The binder covered a surface of DNA-directed RNA polymerase subunit Rpo5 formed by a helix, the loop that follows it and a neighbouring strand, where hydrophobic side chains lie among charged and polar ones. The binder was a nanobody, which used its three complementarity-determining regions (CDRs) and part of its framework. All structures and binding changes described here were computed, not measured.

Target sequence: MKIDIQQHDLVPKHEVISESEKELLQQNSDFDINDLPKIKINDPVVKELAKSHNISAGDVLKITRNSKTAGEFISYRIIIEG

Starting nanobody: QLQLVESGGGLVQPGGSLRLSCEASGFTVSSYTMGWYRQAPGKQRELVAFIQRSGKAAYADSVKGRFTISRDNAKNTVYLQMNSLRPEDTAIYYCAAWFRLGGELVSYWGKGTPVTVSS

Predicted structure:
Amino acid sequence: MKIDIQQHDLVPKHEVISESEKELLQQNSDFDINDLPKIKINDPVVKELAKSHNISAGDVLKITRNSKTAGEFISYRIIIEG
Amino acid sequence: QLQLVESGGGLVQPGGSLRLSCEASGFTVSSYTMGWYRQAPGKQRELVAFIQRSGKAAYADSVKGRFTISRDNAKNTVYLQMNSLRPEDTAIYYCAAWFRLGGELVSYWGKGTPVTVSS
Repeated sequence: MKIDIQQHDLVPKHEVISESEKELLQQNSDFDINDLPKIKINDPVVKELAKSHNISAGDVLKITRNSKTAGEFISYRIIIEG
Repeated sequence: QLQLVESGGGLVQPGGSLRLSCEASGFTVSSYTMGWYRQAPGKQRELVAFIQRSGKAAYADSVKGRFTISRDNAKNTVYLQMNSLRPEDTAIYYCAAWFRLGGELVSYWGKGTPVTVSS
């Protein structure tokens, strides 16, 4: 079994958005940033990101996925202490 | 079937202007927050501007006063008017729609339209 390099694009990418982008998102009155799905600061994904970034509760993760049929899409999660 | 098709990108000199268009199918643009993201090589894709269902717009500080987002509901199209362009604005620009699916906020994107600002 082998996963070819093109399928590697289906592995989700996790990034912490900048404070300025978070502030911009917060200006949107069509949703409340506090209603985003939560991820705990001790989650293995968050711990991995913390090796190269300063991460605190309240930071927002951007999860980017690629689909051959649906194109690219992003979901957001807010980091909480637990 | 949902589709977003961006157009209007190109090569332009610093100080110039471009108008990007995003034609949507499969949903009504006025029913969702619509936005523009951009991604320069090697950088995180970043939110540039959005327009809420009410028609109210917001902008990243780096583009405020130079870019204007708008929509034409009759054409189901969102626009980004980019004025006073700078080399730092060079990027692929993506139109996006924000959906709520199962309590998650998900942005769906088109394939993008490249903008190059260069002397």

Residues are numbered sequentially along each chain, not by an antibody scheme. Each candidate was made from the current lead, initially the starting nanobody.

## Candidate 1: Q52R

The predicted interface for Q52R, in CDR2, was worse than that of the current lead. Gln52 had rested against target Asn28 and Ser29, hydrogen-bonding to the serine's side chain and backbone. Arginine could not be placed reliably, and may have been too long for this site.

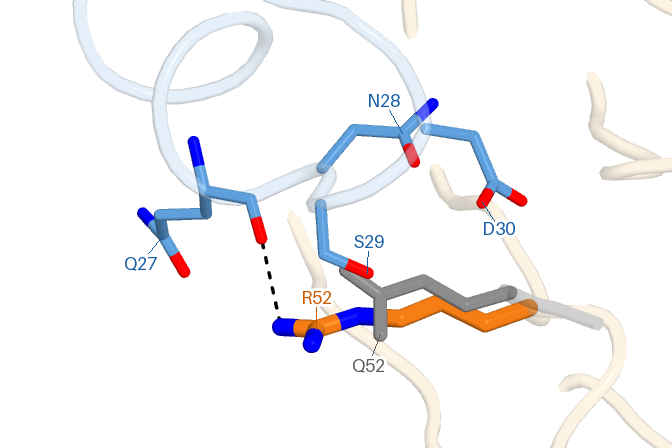
Q52R beside target Gln27, Asn28, Ser29 and Asp30, with the old side chain gray, the new one orange and target residues blue. The close-ups each come from a single predicted structure, whose polar contacts are dashed; the discussion ignores those that don't recur across predictions.

## Candidate 2: L105F

L105F, in CDR3, made no real difference to predicted affinity. Leucine had contacted target Phe31 and Leu36, whereas phenylalanine met Asp30, Phe31 and Tyr76. Binder Arg100 gained a hydrogen bond to target Asp30 while binder Arg53 lost one, suggesting an even trade. Leucine was retained.

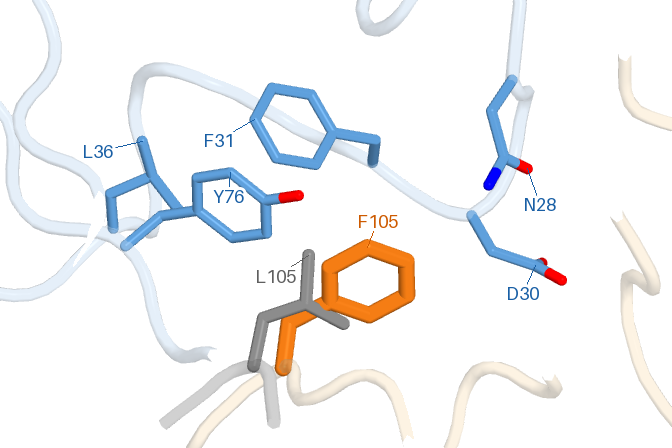
L105F with target Asp30, Phe31, Leu36 and Tyr76.

## Candidate 3: V106I

V106I, in CDR3, was a predicted gain for binding and became the current lead. Both side chains lay against target Phe73. Isoleucine's extra carbon may have covered the ring better, although the contacts themselves did not change.

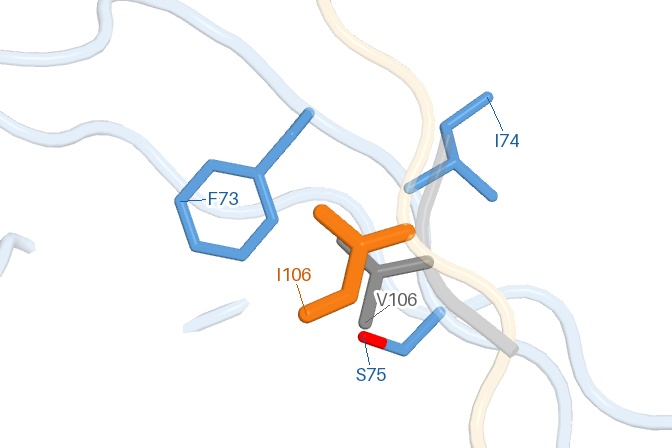
V106I beside target Phe73, Ile74 and Ser75.

## Candidate 4: R100P

The R100P variant was modelled to bind worse. Neither residue at this CDR3 position held a lasting contact with the target, so contacts did not explain the loss. Proline restricts the backbone and may have altered the loop's shape.

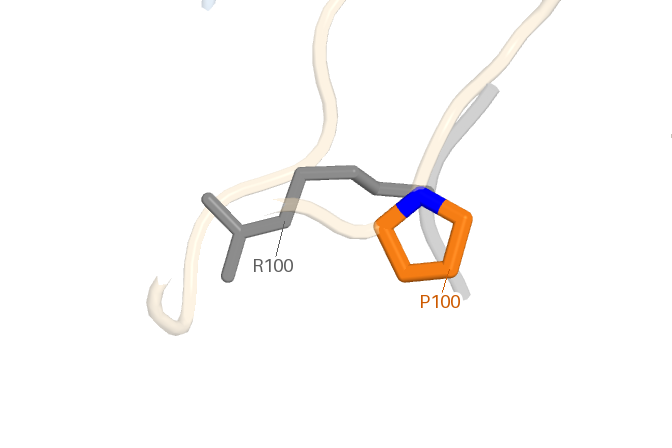
R100P, with no target residue near enough to be drawn.

## Candidate 5: I106E

The computed interface for I106E was poorer than the current lead's. Glutamate formed a salt bridge with target Arg65 but gave up isoleucine's packing against target Phe73. The charge pair apparently did not repay the lost hydrophobic contact.

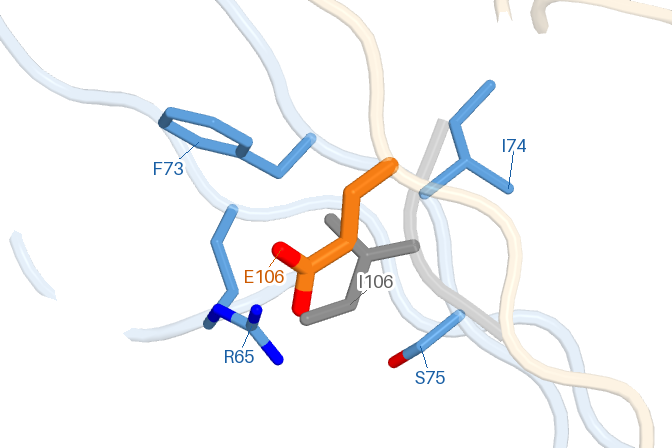
I106E with target Arg65, Phe73, Ile74 and Ser75.

## Candidate 6: Q52R

Q52R, now made in the lead carrying Ile106, brought a large loss in predicted affinity. Arginine again found no well-defined position to replace glutamine's hydrogen bonds with target Ser29. The nearby negative charge of target Asp30 was evidently not enough to favor it.

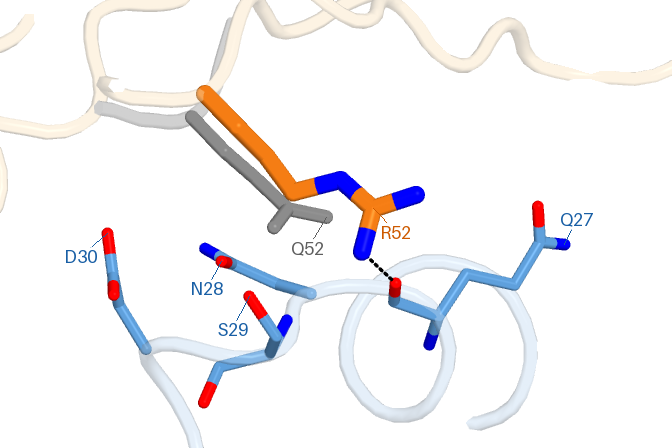
Q52R beside target residues Gln27 to Asp30.

## Candidate 7: E104M

E104M, in CDR3, was neutral for predicted binding and was not kept. Glutamate had contacted target Pro37 and formed a salt bridge with target Arg77; methionine lay against target Ser75 instead. Either the bridge contributed little or the new packing offset its loss.

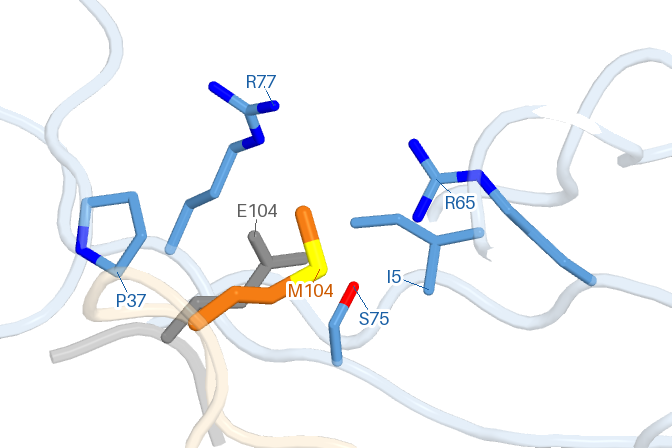
E104M with target Pro37, Ser75 and Arg77.

## Candidate 8: Q52Y

The Q52Y variant was predicted to bind far worse. Glutamine had fitted against target Asn28 and Ser29, but the placement of tyrosine was uncertain. Together with arginine, this suggested that the loop accommodated a slim amide better than larger side chains, even those able to hydrogen-bond.

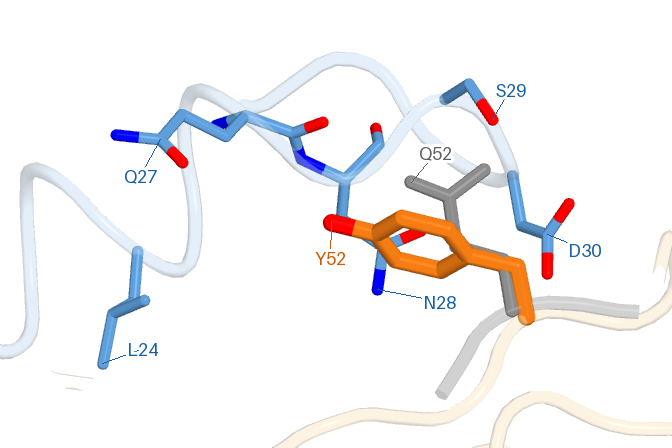
Q52Y with target Leu24 and Gln27 to Asp30.

## Candidate 9: R53I/G102K

The modelled interface for R53I/G102K was worse than the current lead's. In CDR2, Arg53 had held target Asp30 through a salt bridge, a backbone hydrogen bond and packing, whereas isoleucine only grazed it. Binder Thr33 also lost its hydrogen bond to target Asn28. CDR3 position 102 made no persistent contact before or after, so R53I was the likelier cause, though neither mutation was tested alone.

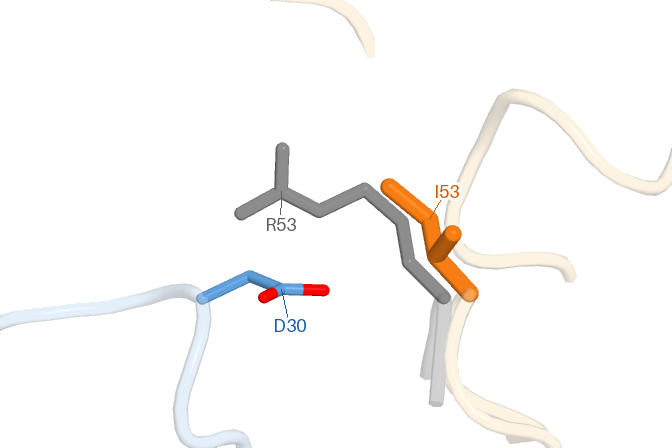
R53I beside target Asp30.

## Candidate 10: S107Y

S107Y, in CDR3, lowered the expected affinity. The backbone of Ser107 had hydrogen-bonded to that of target Ile74; tyrosine lost this bond and leaned on target Phe73. Elsewhere, binder Arg100 gained a hydrogen bond to target Asp30, and binder Thr33 lost one to target Asn28. The bulky ring may have disturbed pairing with the strand.

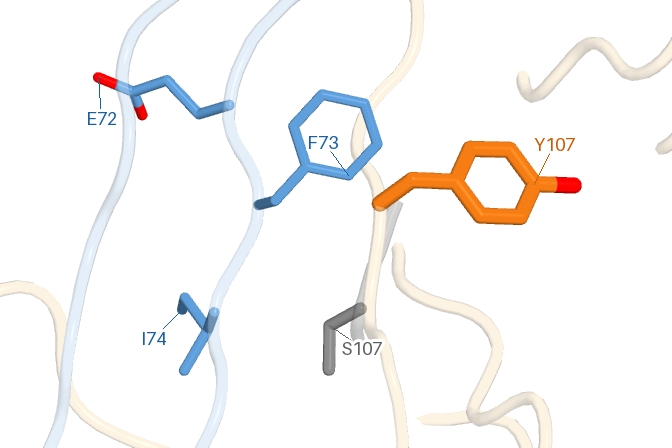
S107Y with target Glu72, Phe73 and Ile74.

## Candidate 11: L105T

L105T was a computed loss for binding. In the current lead, Leu105 nestled against target Phe31 and Tyr76, while threonine only brushed the target strand from Ile74 to Tyr76. Since phenylalanine had been tolerated, threonine was probably too short and polar for this aromatic patch.

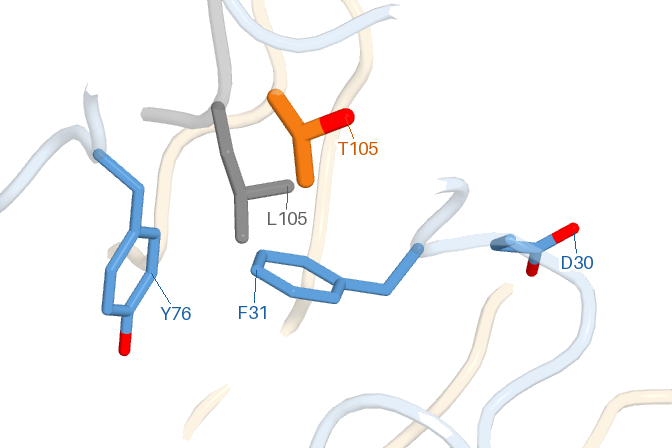
L105T with target Asp30, Phe31 and Tyr76.

## Candidate 12: G103M

The G103M variant, altered in CDR3, was expected to bind less well. Glycine had made marginal contact with target Asp35 and Pro37, and methionine merely skimmed Pro37. These contacts explained little; the loop may have needed glycine's flexibility.

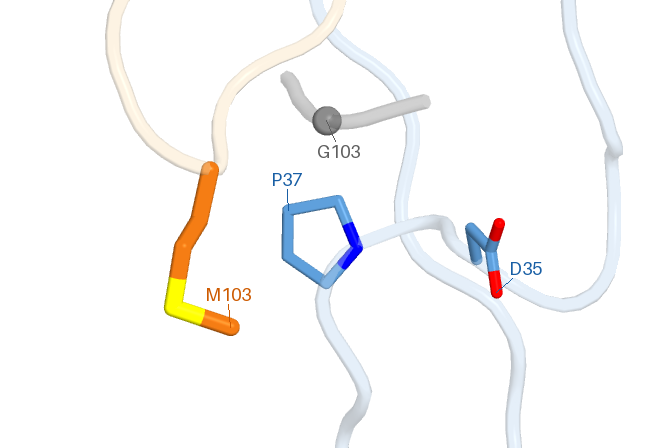
G103M beside target Asp35 and Pro37.

## Candidate 13: E104S

The predicted interface for E104S was about equal to that of the current lead, which was retained. Serine lost the salt bridge to target Arg77 and scarcely reached target Pro37 and Ser75. With little packing to compensate, this suggested that glutamate's bridge added little net benefit.

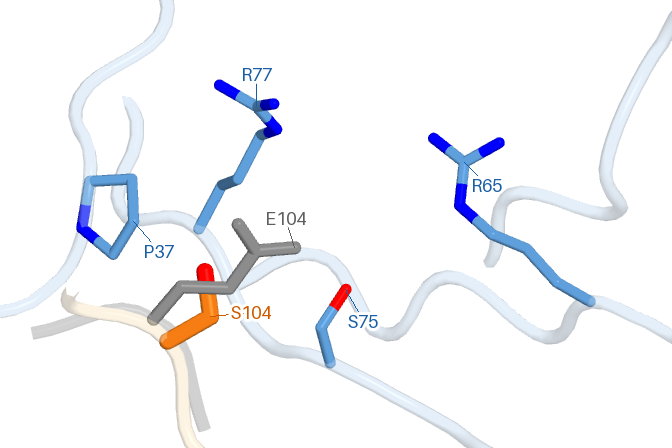
E104S with target Pro37, Ser75 and Arg77.

## Candidate 14: A58T/E104D

A58T/E104D raised the predicted affinity, and both mutations were carried forward. In CDR2, Thr58 contacted target Gln27 as alanine had. The shorter Asp104 kept the salt bridge with target Arg77 but no longer packed against target Pro37.

Elsewhere, binder Tyr37 moved its hydrogen bond from target Tyr76 to Glu21, and binder Thr33 gained packing with target Phe31. Binder Gln44 lost contacts with target Glu15 and Lys62. The gain may have reflected this wider adjustment and could not be assigned to either mutation.

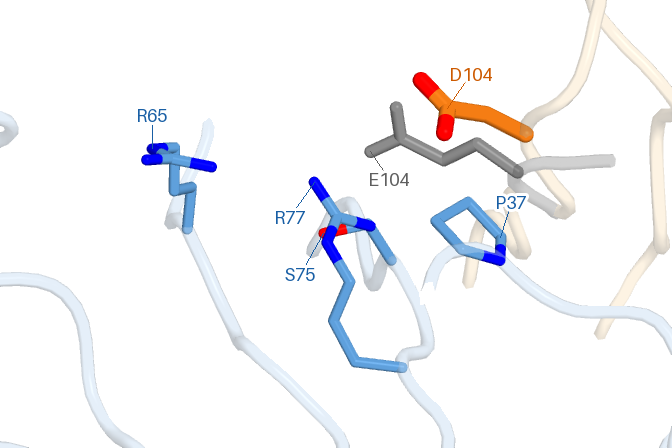
E104D with target Pro37, Arg65, Ser75 and Arg77.

## Candidate 15: S107L

S107L was a modelled gain for binding and became the current lead. Serine had by now also hydrogen-bonded to target Tyr76. Leucine gave up that bond but packed against target Ile74 and Tyr76 and, unlike tyrosine, preserved the backbone bond to Ile74. Nearby, binder Ile106 regained contact with target Phe73 as binder Tyr108 lost it. Leucine probably added hydrophobic contact without disrupting strand pairing.

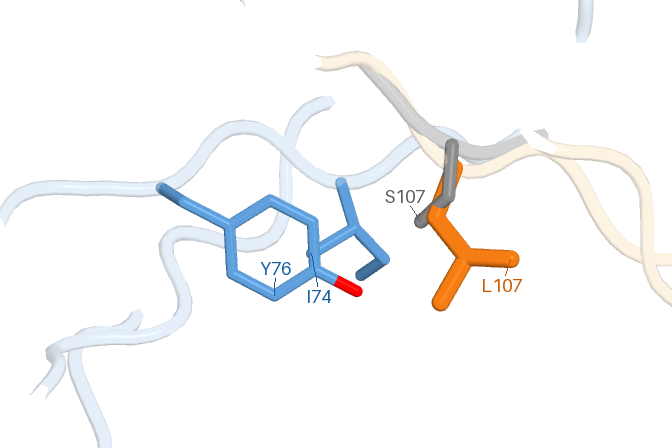
S107L beside target Ile74 and Tyr76.

## Candidate 16: I106E

With Leu107 beside it, the I106E variant was predicted to bind far worse. Isoleucine had packed against target Phe73 and Ser75; glutamate made only glancing contacts, this time without a salt bridge. Binder Thr33 also lost its packing with target Phe31, and binder Tyr37 returned from target Glu21 to Tyr76. A charge again appeared ill suited to this aromatic surface.

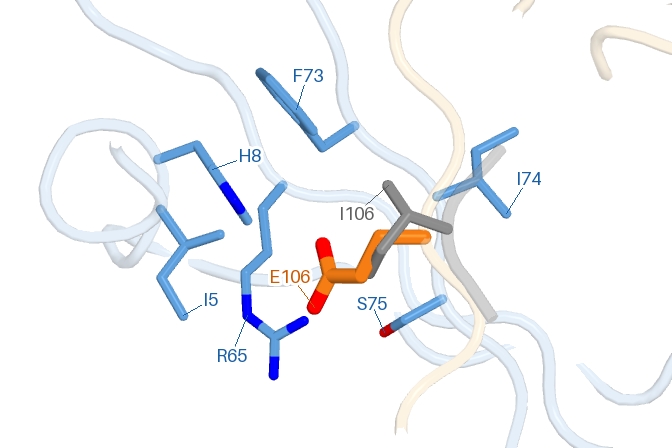
I106E with target Ile5, Arg65 and Phe73 to Ser75.

## Candidate 17: R53P

The computed interface for R53P was far worse than the current lead's. All of arginine's contacts with target Asp30 disappeared, consistent with proline having neither a positive charge nor a backbone NH. Binder Thr33 also lost its hydrogen bond to Asp30, and binder Gln52 exchanged its bond to the target Ser29 backbone for one to Asn28.

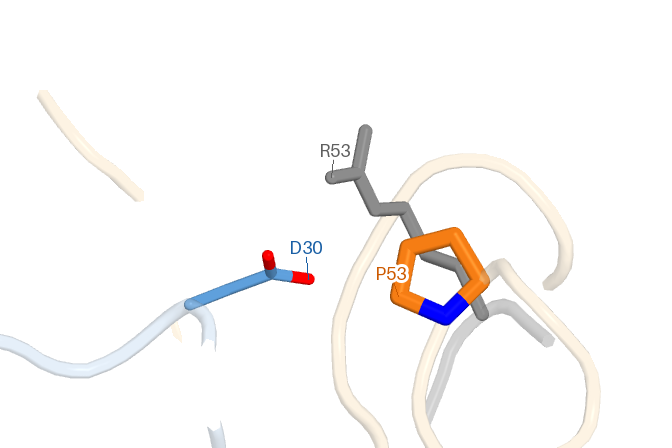
R53P beside target Asp30.

## The final design and the target's preferences

The best design was candidate 15, carrying A58T/E104D/V106I/S107L. It was predicted to bind far better than the starting nanobody, with moderate confidence in the modelled interface.

Final sequence: QLQLVESGGGLVQPGGSLRLSCEASGFTVSSYTMGWYRQAPGKQRELVAFIQRSGKATYADSVKGRFTISRDNAKNTVYLQMNSLRPEDTAIYYCAAWFRLGGDLILYWGKGTPVTVSS

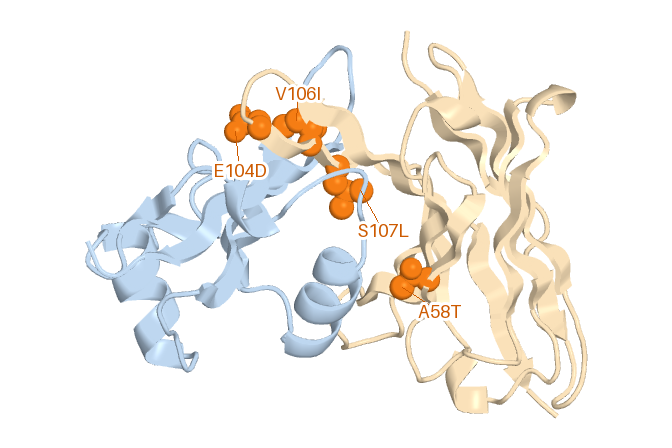
The final complex, with the target pale blue, the binder pale orange and the side chains that differ from the start as orange spheres.

The predictions favored a binder that met the target's Asn28 to Asp30 loop with polar groups: Thr33 and Gln52 for hydrogen bonds, and Arg53 for its charge and backbone bond. Against target Phe31 and the Phe73 to Tyr76 strand, they favored hydrophobic CDR3 residues: leucine or phenylalanine at 105, isoleucine at 106 and leucine at 107, with backbone pairing to target Ile74 intact. Binder Leu47, Phe50, Trp98 and Trp109 supplied further packing but were not varied. Binder position 104 was tolerant, and aspartate there was favored in combination with Thr58.

The predictions argued against larger side chains at binder position 52, proline at 53 or 100, methionine in place of Gly103, a small polar residue at 105, a negative charge at 106 and a bulky ring at 107.